# Side-chain chemistry at a minibinder interface with a thioredoxin family protein

The site on this thioredoxin family protein from Salibacter poses a mixed chemical problem: methionine, leucine and aromatic side chains lie among lysines, arginines and acids. A binder must cover nonpolar surface without stranding the neighbouring charges. The starting design, an 83-residue minibinder, approaches with two helices and a long connecting loop. All structures and binding outcomes here are computational estimates, and none has been measured.

Target: MNKASFGSEDFEKAYTFKSYNELIESLLEENKTTGTNQSEAMINYTQMNQKRMKRWFKTLKLSDEIKGLNIDGQNQKWLIITEGWCGDAAHNIPGIEMIARELGIETRYILRDENPEIIDAYLTNGGRSIPKLIAVDKDFNELFTWGPRPKECQELYLSLKENGSDWNEILEKVQRWYNSNKGAMLQQEFTQLLKTV

Starting binder: DDDDDEKDEILDLIYMRLMTAYNKAAEASSASRGSRSSSADDPDDFFFGAGGDDDAGGDSDDNEAILEALQQLMELIMALMDD

Folding the sequences together gives this model.
Amino acid sequence: MNKASFGSEDFEKAYTFKSYNELIESLLEENKTTGTNQSEAMINYTQMNQKRMKRWFKTLKLSDEIKGLNIDGQNQKWLIITEGWCGDAAHNIPGIEMIARELGIETRYILRDENPEIIDAYLTNGGRSIPKLIAVDKDFNELFTWGPRPKECQELYLSLKENGSDWNEILEKVQRWYNSNKGAMLQQEFTQLLKTV
Amino acid sequence: DDDDDEKDEILDLIYMRLMTAYNKAAEASSASRGSRSSSADDPDDFFFGAGGDDDAGGDSDDNEAILEALQQLMELIMALMDD
């Protein structure tokens, strides 16, 4: 694989999870969210997403496969492209962060709308889909990417769009998928990705 | 436990339906500003329903009361979720 489209300077300036979460909480106190779209709807999604993430941190159980991985987490770093209003980010970032913490992998977070040059290097089906994770080694060579959704969830989402489902049906069925899956597929996918590095 | 987990999942789904109703009523009041700016090509940006088919019906005073009630219900749901 090749050099990532970002380097150490970009990574060191990026938010930690703690400072990312503090940014969101501060914006919500001002009736704002992240990104260029400051509509009331985006702010409402952001408020709900904070509850979703807190719940994932409380309830997600890491699998025995993740806990048993024999990797030196200091040999890689993860950059996650996200926005506070993104539901898929709220459902997946807690698991990503918990996996990284278990394995000693450093994570950093950037806002999609502030970083068009970075997200444009990591499009999904031509779109700026988030969350998008880019794993790099110590020299910032790309190891793998992940996102925006676990494969089964992505297939569900695309099928609903192709069948002309309205956005509300899509959001509800995707939410039900995350509720029932309990983070299992996210962990299966990261197990496979981490074994190939 | 499982009962608390199931309860919060239900509250999340209720909140999403309330927010959908709120957003649809708010778009009808503001004369469709948001629906044209939505990006159908970026799946994470597309959170509004296709609200272009409905009339902006009802009295504007009734719409304001409905928006306020929906917002109050959304706030109550948020307060019920485990913090």
């Amino acid at each position: 694989m090749n050099k990532a489209s970002f380097g150490s300077e970009d990574f060191e300036k990026a938010y930690t999870f703690k400072s990312y979460n503090e940014l969101i909480e501060s914006l919500l106190e001002e009736n704002k969210t992240t990104g260029t779209n400051q509509s009331e709807a985006m702010i409402n999604y952001t408020q709900m997403n904070q509850k979703r993430m807190k719940r994932w941190f409380k309830t997600l159980k890491l699998s025995d496969e993740i806990k048993g991985l024999n990797i030196d987490g200091q040999n890689q770093k993860w950059l996650i492209i996200t926005e506070g209003w993104c539901g898929d980010a709220a459902h997946n970032i807690p698991g990503i962060e918990m996996i990284a913490r278990e394995l000693g992998i450093e994570t950093r977070y950037i806002l999609r709308d502030e970083n068009p040059e970075i997200i444009d290097a990591y499009l999904t089906n031509g779109g700026r889909s988030i969350p998008k994770l880019i794993a790099v080694d110590k020299d910032f060579n790309e190891l793998f990417t992940w996102g925006p959704r676990p494969k089964e969830c992505q297939e569900l989402y695309l099928s609903l769009k192709e069948n002309g489902s309205d956005w509300n049906e899509i959001l509800e069925k995707v939410q039900r998928w995350y509720n029932s899956n309990k983070g299992a597929m996210l962990q299966q996918e990261f197990t496979q990705l981490l074994k190939t590095v | 436990d499982d009962d608390d987990d199931e309860k919060d999942e239900i509250l999340d789904l209720i909140y999403m339906r309330l927010m959908t109703a709120y957003n649809k009523a708010a778009e009808a009041s503001s004369a469709s500003r948001g629906s044209r700016s939505s990006s159908a090509d970026d799946p994470d940006d597309f959170f509004f329903g296709a609200g272009g088919d409905d009339d902006a019906g009802g009295d504007s005073d009734d719409n304001e009361a409905i928006l306020e009630a929906l917002q109050q219900l959304m706030e109550l749901i948020m307060a019920l979720m485990d913090d």

Every mutation is in the binder and is made on the running best, initially the starting design.

## 1. T20D and M78I

Binder Thr20, in helix 1, hydrogen-bonds to target Asn168, while Met78, in helix 2, rests against target Gln47, Met48 and Lys51. Predicted binding improves, and this variant becomes the running best.

Both replacements keep their partners. The pose shifts: binder Asp12 gains a hydrogen bond to target Gln175 and binder Tyr15 reaches target Asn44, while binder Asp8 loses its salt bridge to target Arg55. Better seating of helix 1 may explain the gain, but neither mutation is isolated.

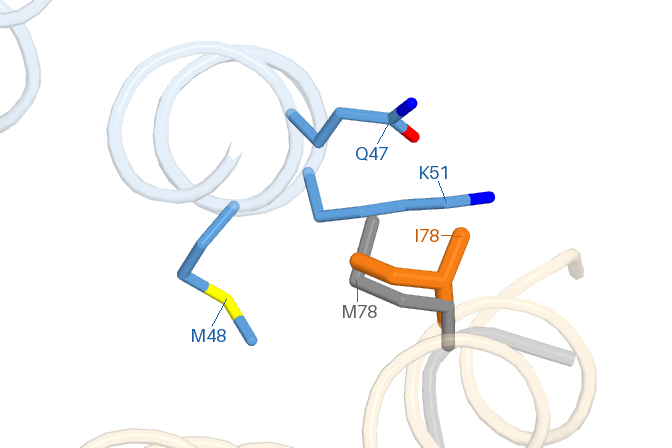
M78I beside target Gln47, Met48 and Lys51, with the old side chain gray, the new one orange and target residues blue. Throughout, dashed lines are the polar contacts of just the one model drawn; only those that persist from model to model count as bonds in the text.

## 2. D8N and M81P

Binder Asp8, in helix 1, lies against target Arg55, and Met81, just beyond helix 2, covers target Met48 and Lys51. The variant is predicted to underperform the running best by a wide margin.

Asn8 still meets the arginine, but Pro81 has no steady contact and the binder moves. Lost nonpolar packing and proline's backbone constraints are plausible causes, as is removing a negative charge near a basic surface.

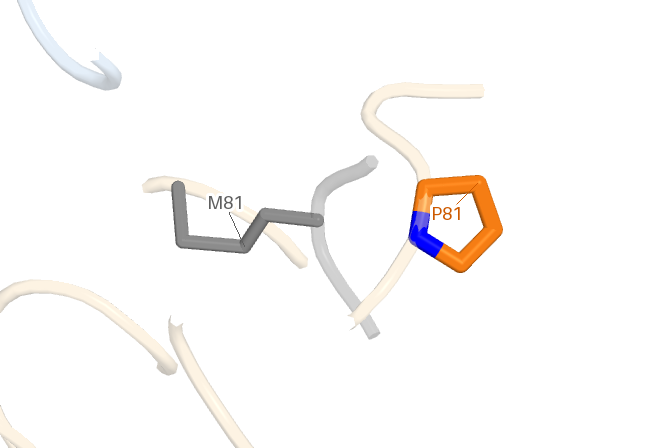
M81P, with the old binder laid onto the new pose and no target residue near enough to draw.

## 3. Y22F and F47L

Binder Tyr22, in helix 1, contacts target Glu40, and loop residue Phe47 grazes target Asn37. Under this variant, the modelled interaction is essentially unaffected.

Phe22 keeps the contact, while Leu47 finds no steady partner. Neither the hydroxyl at 22 nor the ring at 47 appears important.

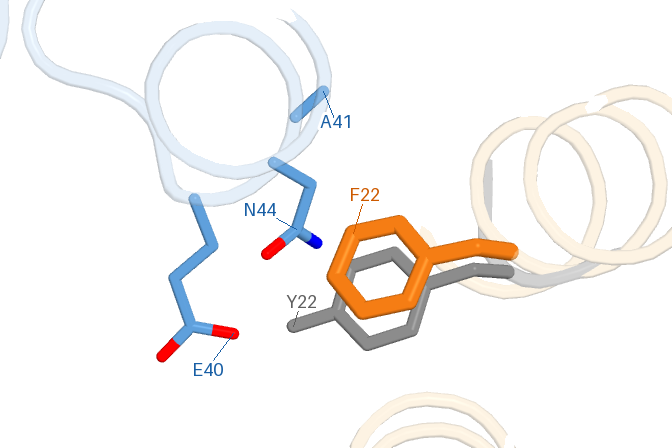
Y22F with target Glu40, Ala41 and Asn44.

## 4. P43G and F47N

In the running best, binder loop residue Pro43 has no steady target contact, and Phe47 only brushes target Asn37. Predicted binding is probably indistinguishable from that of the running best.

Neither replacement engages the target, suggesting that this stretch tolerates added flexibility and polarity.

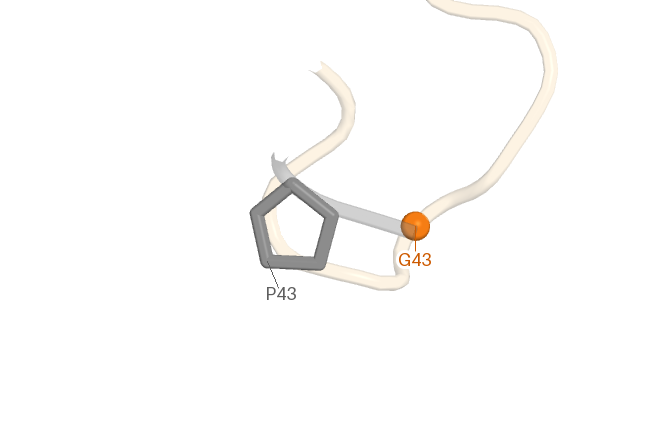
P43G, with the old binder laid onto the new pose and no target residue within drawing range.

## 5. Y15F and A31I

Binder Tyr15, in helix 1, packs against target Asn44 and Met48 and hydrogen-bonds to the Asn44 backbone; loop residue Ala31 has no steady partner. Computed binding is stronger, making this the new running best.

Phe15 gives up the hydrogen bond but adds target Tyr45 to its contacts, as does binder Met16. A plain aromatic ring may fit this largely nonpolar patch more closely. Ile31 makes no steady contact, although an indirect contribution cannot be excluded.

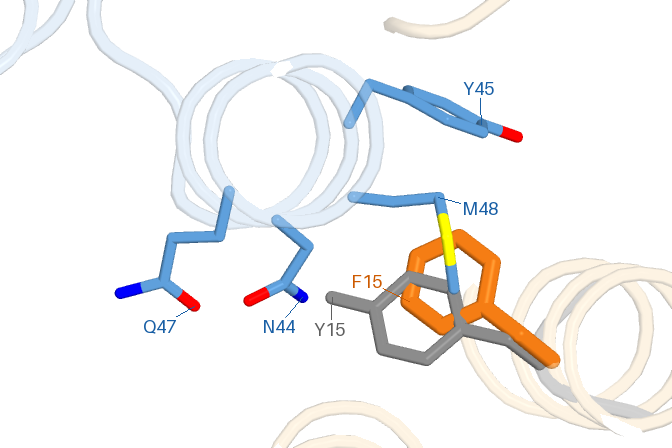
Y15F with target Asn44, Tyr45, Gln47 and Met48.

## 6. D8N and M16R

Binder Asp8 now only skims target Arg55, whereas Met16, in helix 1, packs against target Tyr45 and Leu171. The pair is predicted to be strongly affinity-reducing.

Arg16 hydrogen-bonds to target Tyr45 and Gln175 but brings positive charge into a nonpolar patch near target Arg52, which probably costs more than those bonds return. Asn8 stays peripheral, yet D8N appears in both large losses so far and cannot be cleared.

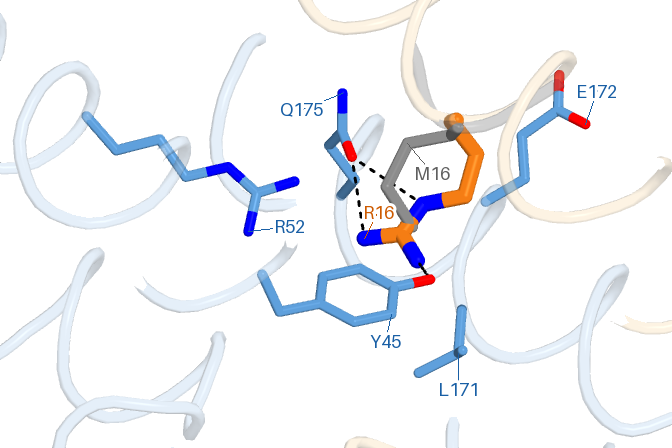
M16R with target Tyr45, Arg52, Leu171, Glu172 and Gln175.

## 7. Y22F and F48L

Binder Tyr22 and loop residue Phe48 lightly touch target Glu40 and Ala41, respectively. Predicted binding holds.

Phe22 settles against Glu40, and Leu48 grazes target Asn37 and Met42. The pose shifts, parting binder Pro43 from target Tyr157 and binder Asp44 from target Trp85, so those loop contacts appear dispensable.

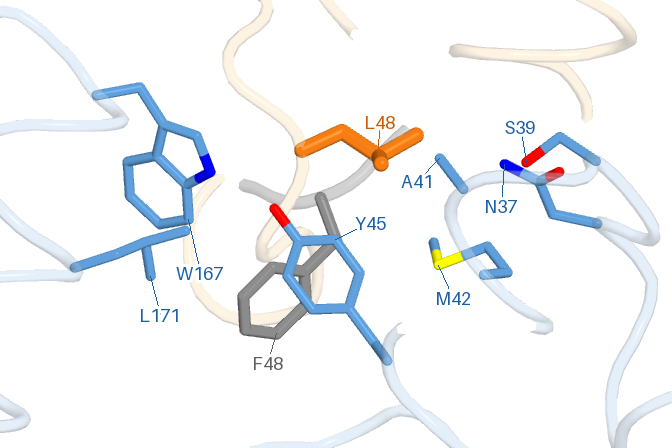
F48L with nearby target residues including Asn37, Ala41 and Met42.

## 8. A40W and I77D

The backbone of binder loop residue Ala40 hydrogen-bonds to target Lys161, and Ile77, in helix 2, just reaches target Met48. In the prediction, the variant falls far short of the running best.

No reliable pose emerges, so contacts cannot explain the loss. Aspartate in place of a hydrophobic helical residue could destabilize the binder, and tryptophan may be hard to accommodate.

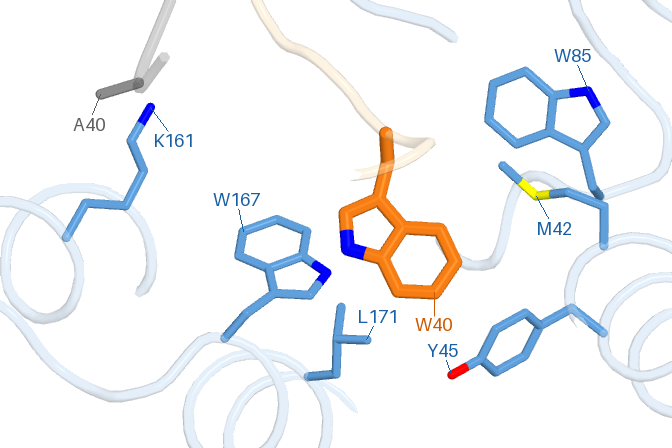
A40W, with the variant laid onto the earlier design's pose, near target residues including Trp85, Lys161 and Trp167.

## 9. D12E and A40I

Binder Asp12, in helix 1, lies against target Met48, forms a salt bridge with target Arg52 and hydrogen-bonds to target Gln175. Ala40 makes its backbone bond to target Lys161. Interaction is predicted to be disfavoured.

In a shifted pose, the longer Glu12 keeps Met48 and Gln175 but trades Arg52 for target Arg55, and Ile40 has no steady contact. Reach may matter as much as charge at 12, though either mutation could contribute.

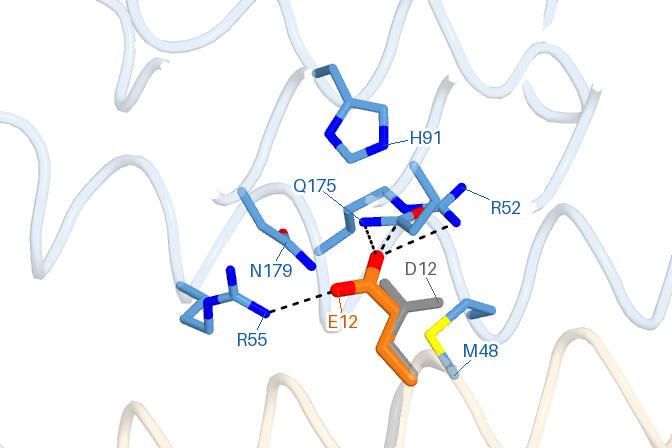
D12E with target residues including Met48, Arg52, Arg55 and Gln175.

## 10. F15L and P43E

Binder Phe15 covers target Asn44, Tyr45 and Met48, while Pro43 now rests on target Tyr157. The variant is expected to bind much more loosely than the running best.

The model yields no dependable pose. Since position 43 earlier tolerated glycine, losing the ring at 15 is the likelier cause, but the new glutamate's charge is not tested separately.

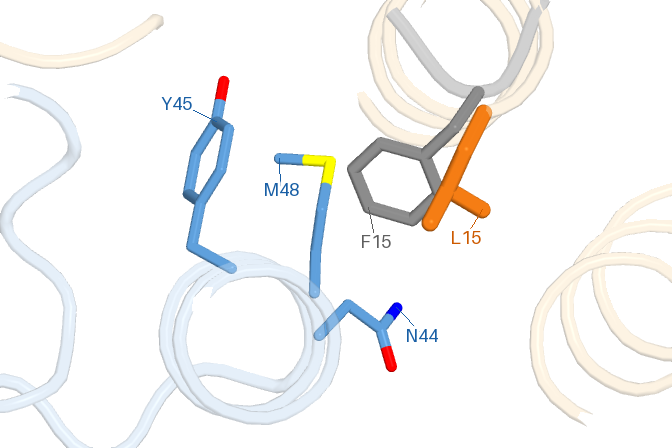
F15L with target Asn44, Tyr45 and Met48.

## 11. D44V and F48L

Binder loop residue Asp44 contacts target Trp85 and Cys86, close to the like-charged target Asp88; Phe48 brushes target Ala41. Computed binding is on par with that of the running best.

Val44 lies against target Asp88 and Leu48 against target Arg112. Relieving the apparent repulsion brings no net benefit, perhaps because the loop is only loosely held.

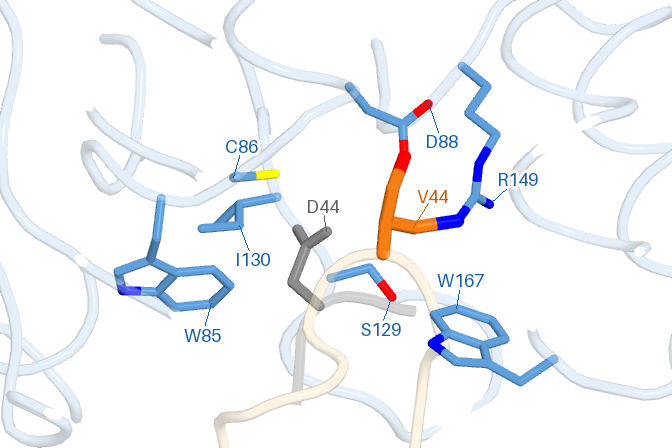
D44V with target residues including Trp85, Cys86 and Asp88.

## 12. E9Q and R36H

Binder Glu9, in helix 1, contacts target Asn179 and pairs with target Lys182; loop residue Arg36 grazes target Asn37. The prediction classes the pair as affinity-neutral.

Gln9 keeps Asn179 without the salt bridge, and His36 has no steady partner. The bridge may be worth little because water competes for exposed charges.

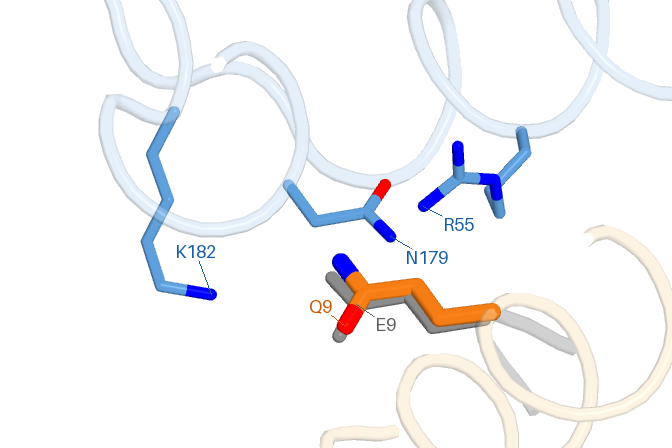
E9Q with target Arg55, Asn179 and Lys182.

## 13. D4N and A40F

Binder Asp4, early in helix 1, has no steady contact, and Ala40 bonds through its backbone to target Lys161. Modelled binding stays about level.

Asn4 remains unengaged, while Phe40 exchanges the hydrogen bond for packing against target Trp167. Position 40 can evidently take some bulk, which casts more suspicion on I77D and D12E in variants 8 and 9.

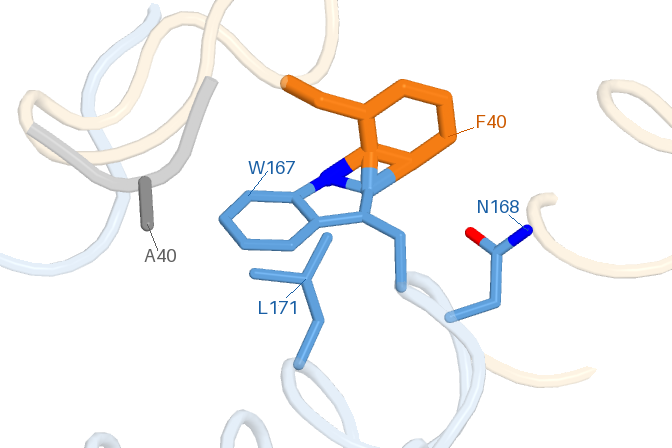
A40F, with the old binder laid onto the new pose, beside target Trp167, Asn168 and Leu171.

## 14. F46H and D53E

In the binder loop, Phe46 makes glancing contact with target Trp167, and Asp53 has no steady partner. The variant is predicted to match the running best.

His46 is equally marginal and Glu53 stays unengaged, consistent with peripheral roles. A new hydrogen bond from binder Asn23 to target Asn168 brings no evident gain.

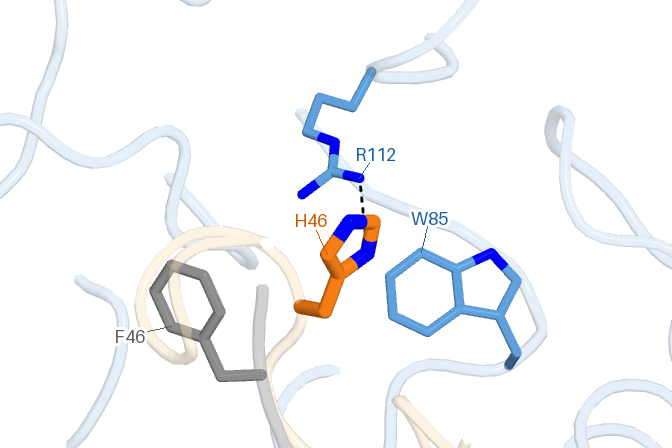
F46H, with the old binder laid onto the new pose, near target Trp85 and Arg112.

## 15. D12Q and M81L

Binder Asp12 engages target Met48, Arg52 and Gln175. Met81 covers target Met48 and Lys51, with a backbone hydrogen bond to the lysine. Under this variant, the computed interaction is weakened.

Gln12 keeps Met48 and Gln175 but loses Arg52, and Leu81 keeps its packing without the hydrogen bond. The pose shifts, separating binder Phe15 from target Tyr45. Both replacements at 12 abandon Arg52, which implicates that salt bridge without isolating it.

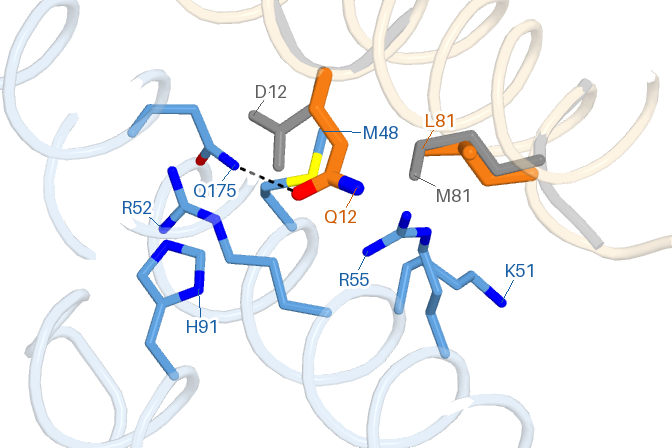
D12Q and M81L with target residues including Met48, Lys51, Arg52 and Gln175.

## 16. R17N and D83W

Binder Arg17, in helix 1, forms a salt bridge with target Glu172, and the C-terminal Asp83 forms one with target Lys51. Predicted binding is far looser than that of the running best.

Asn17 only skims target Asn168 and Glu172, while Trp83 lies against target Lys54. The shifted pose also breaks the links from binder Asp20 to target Asn168 and binder Asp45 to target Arg112. Lost charge pairing probably contributes, though the mutations' shares are unresolved.

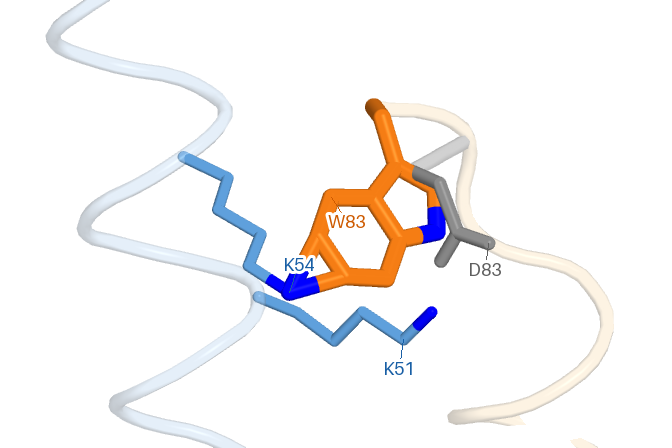
D83W with target Lys51 and Lys54.

## The final design and what the target favours

The best design overall is variant 5, carrying Y15F, T20D, A31I and M78I. Its interface is confidently modelled, and it is predicted to bind far better than the starting design.

Final binder: DDDDDEKDEILDLIFMRLMDAYNKAAEASSISRGSRSSSADDPDDFFFGAGGDDDAGGDSDDNEAILEALQQLMELIIALMDD

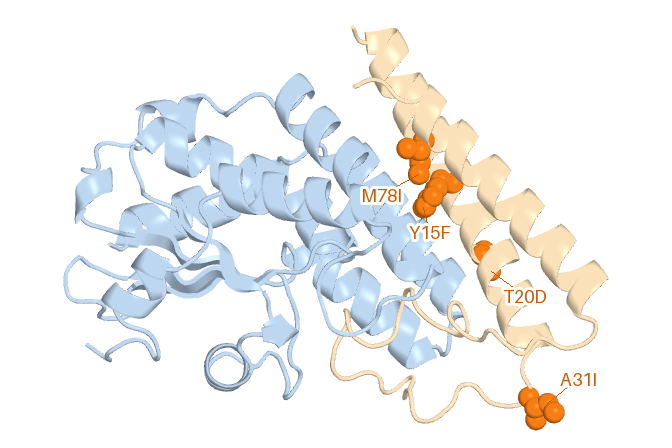
The final complex, with the target pale blue, the binder pale orange and side chains that differ from the start as orange spheres.

The predictions favour an interface carried by helix 1 and the end of helix 2, although paired mutations leave individual contributions uncertain. An aromatic ring at binder position 15 and nonpolar side chains at 16 and 19 cover the patch around target Tyr45 and Met48, extended by Ile78 and Met81. Around this centre, the favoured binder residues are a short acid at 12 for target Arg52, a hydrogen-bonding residue at 20 for target Asn168, arginine at 17 for target Glu172 and an acid at 83 for target Lys51.

The predictions argue against positive charge at binder position 16, leucine at 15, an acid at 77, proline at 81 and a longer side chain at 12, and they advise caution in neutralizing Asp8. Binder positions 4, 9 and 22 and much of the long loop tolerate the substitutions in the neutral variants, with no predicted gain.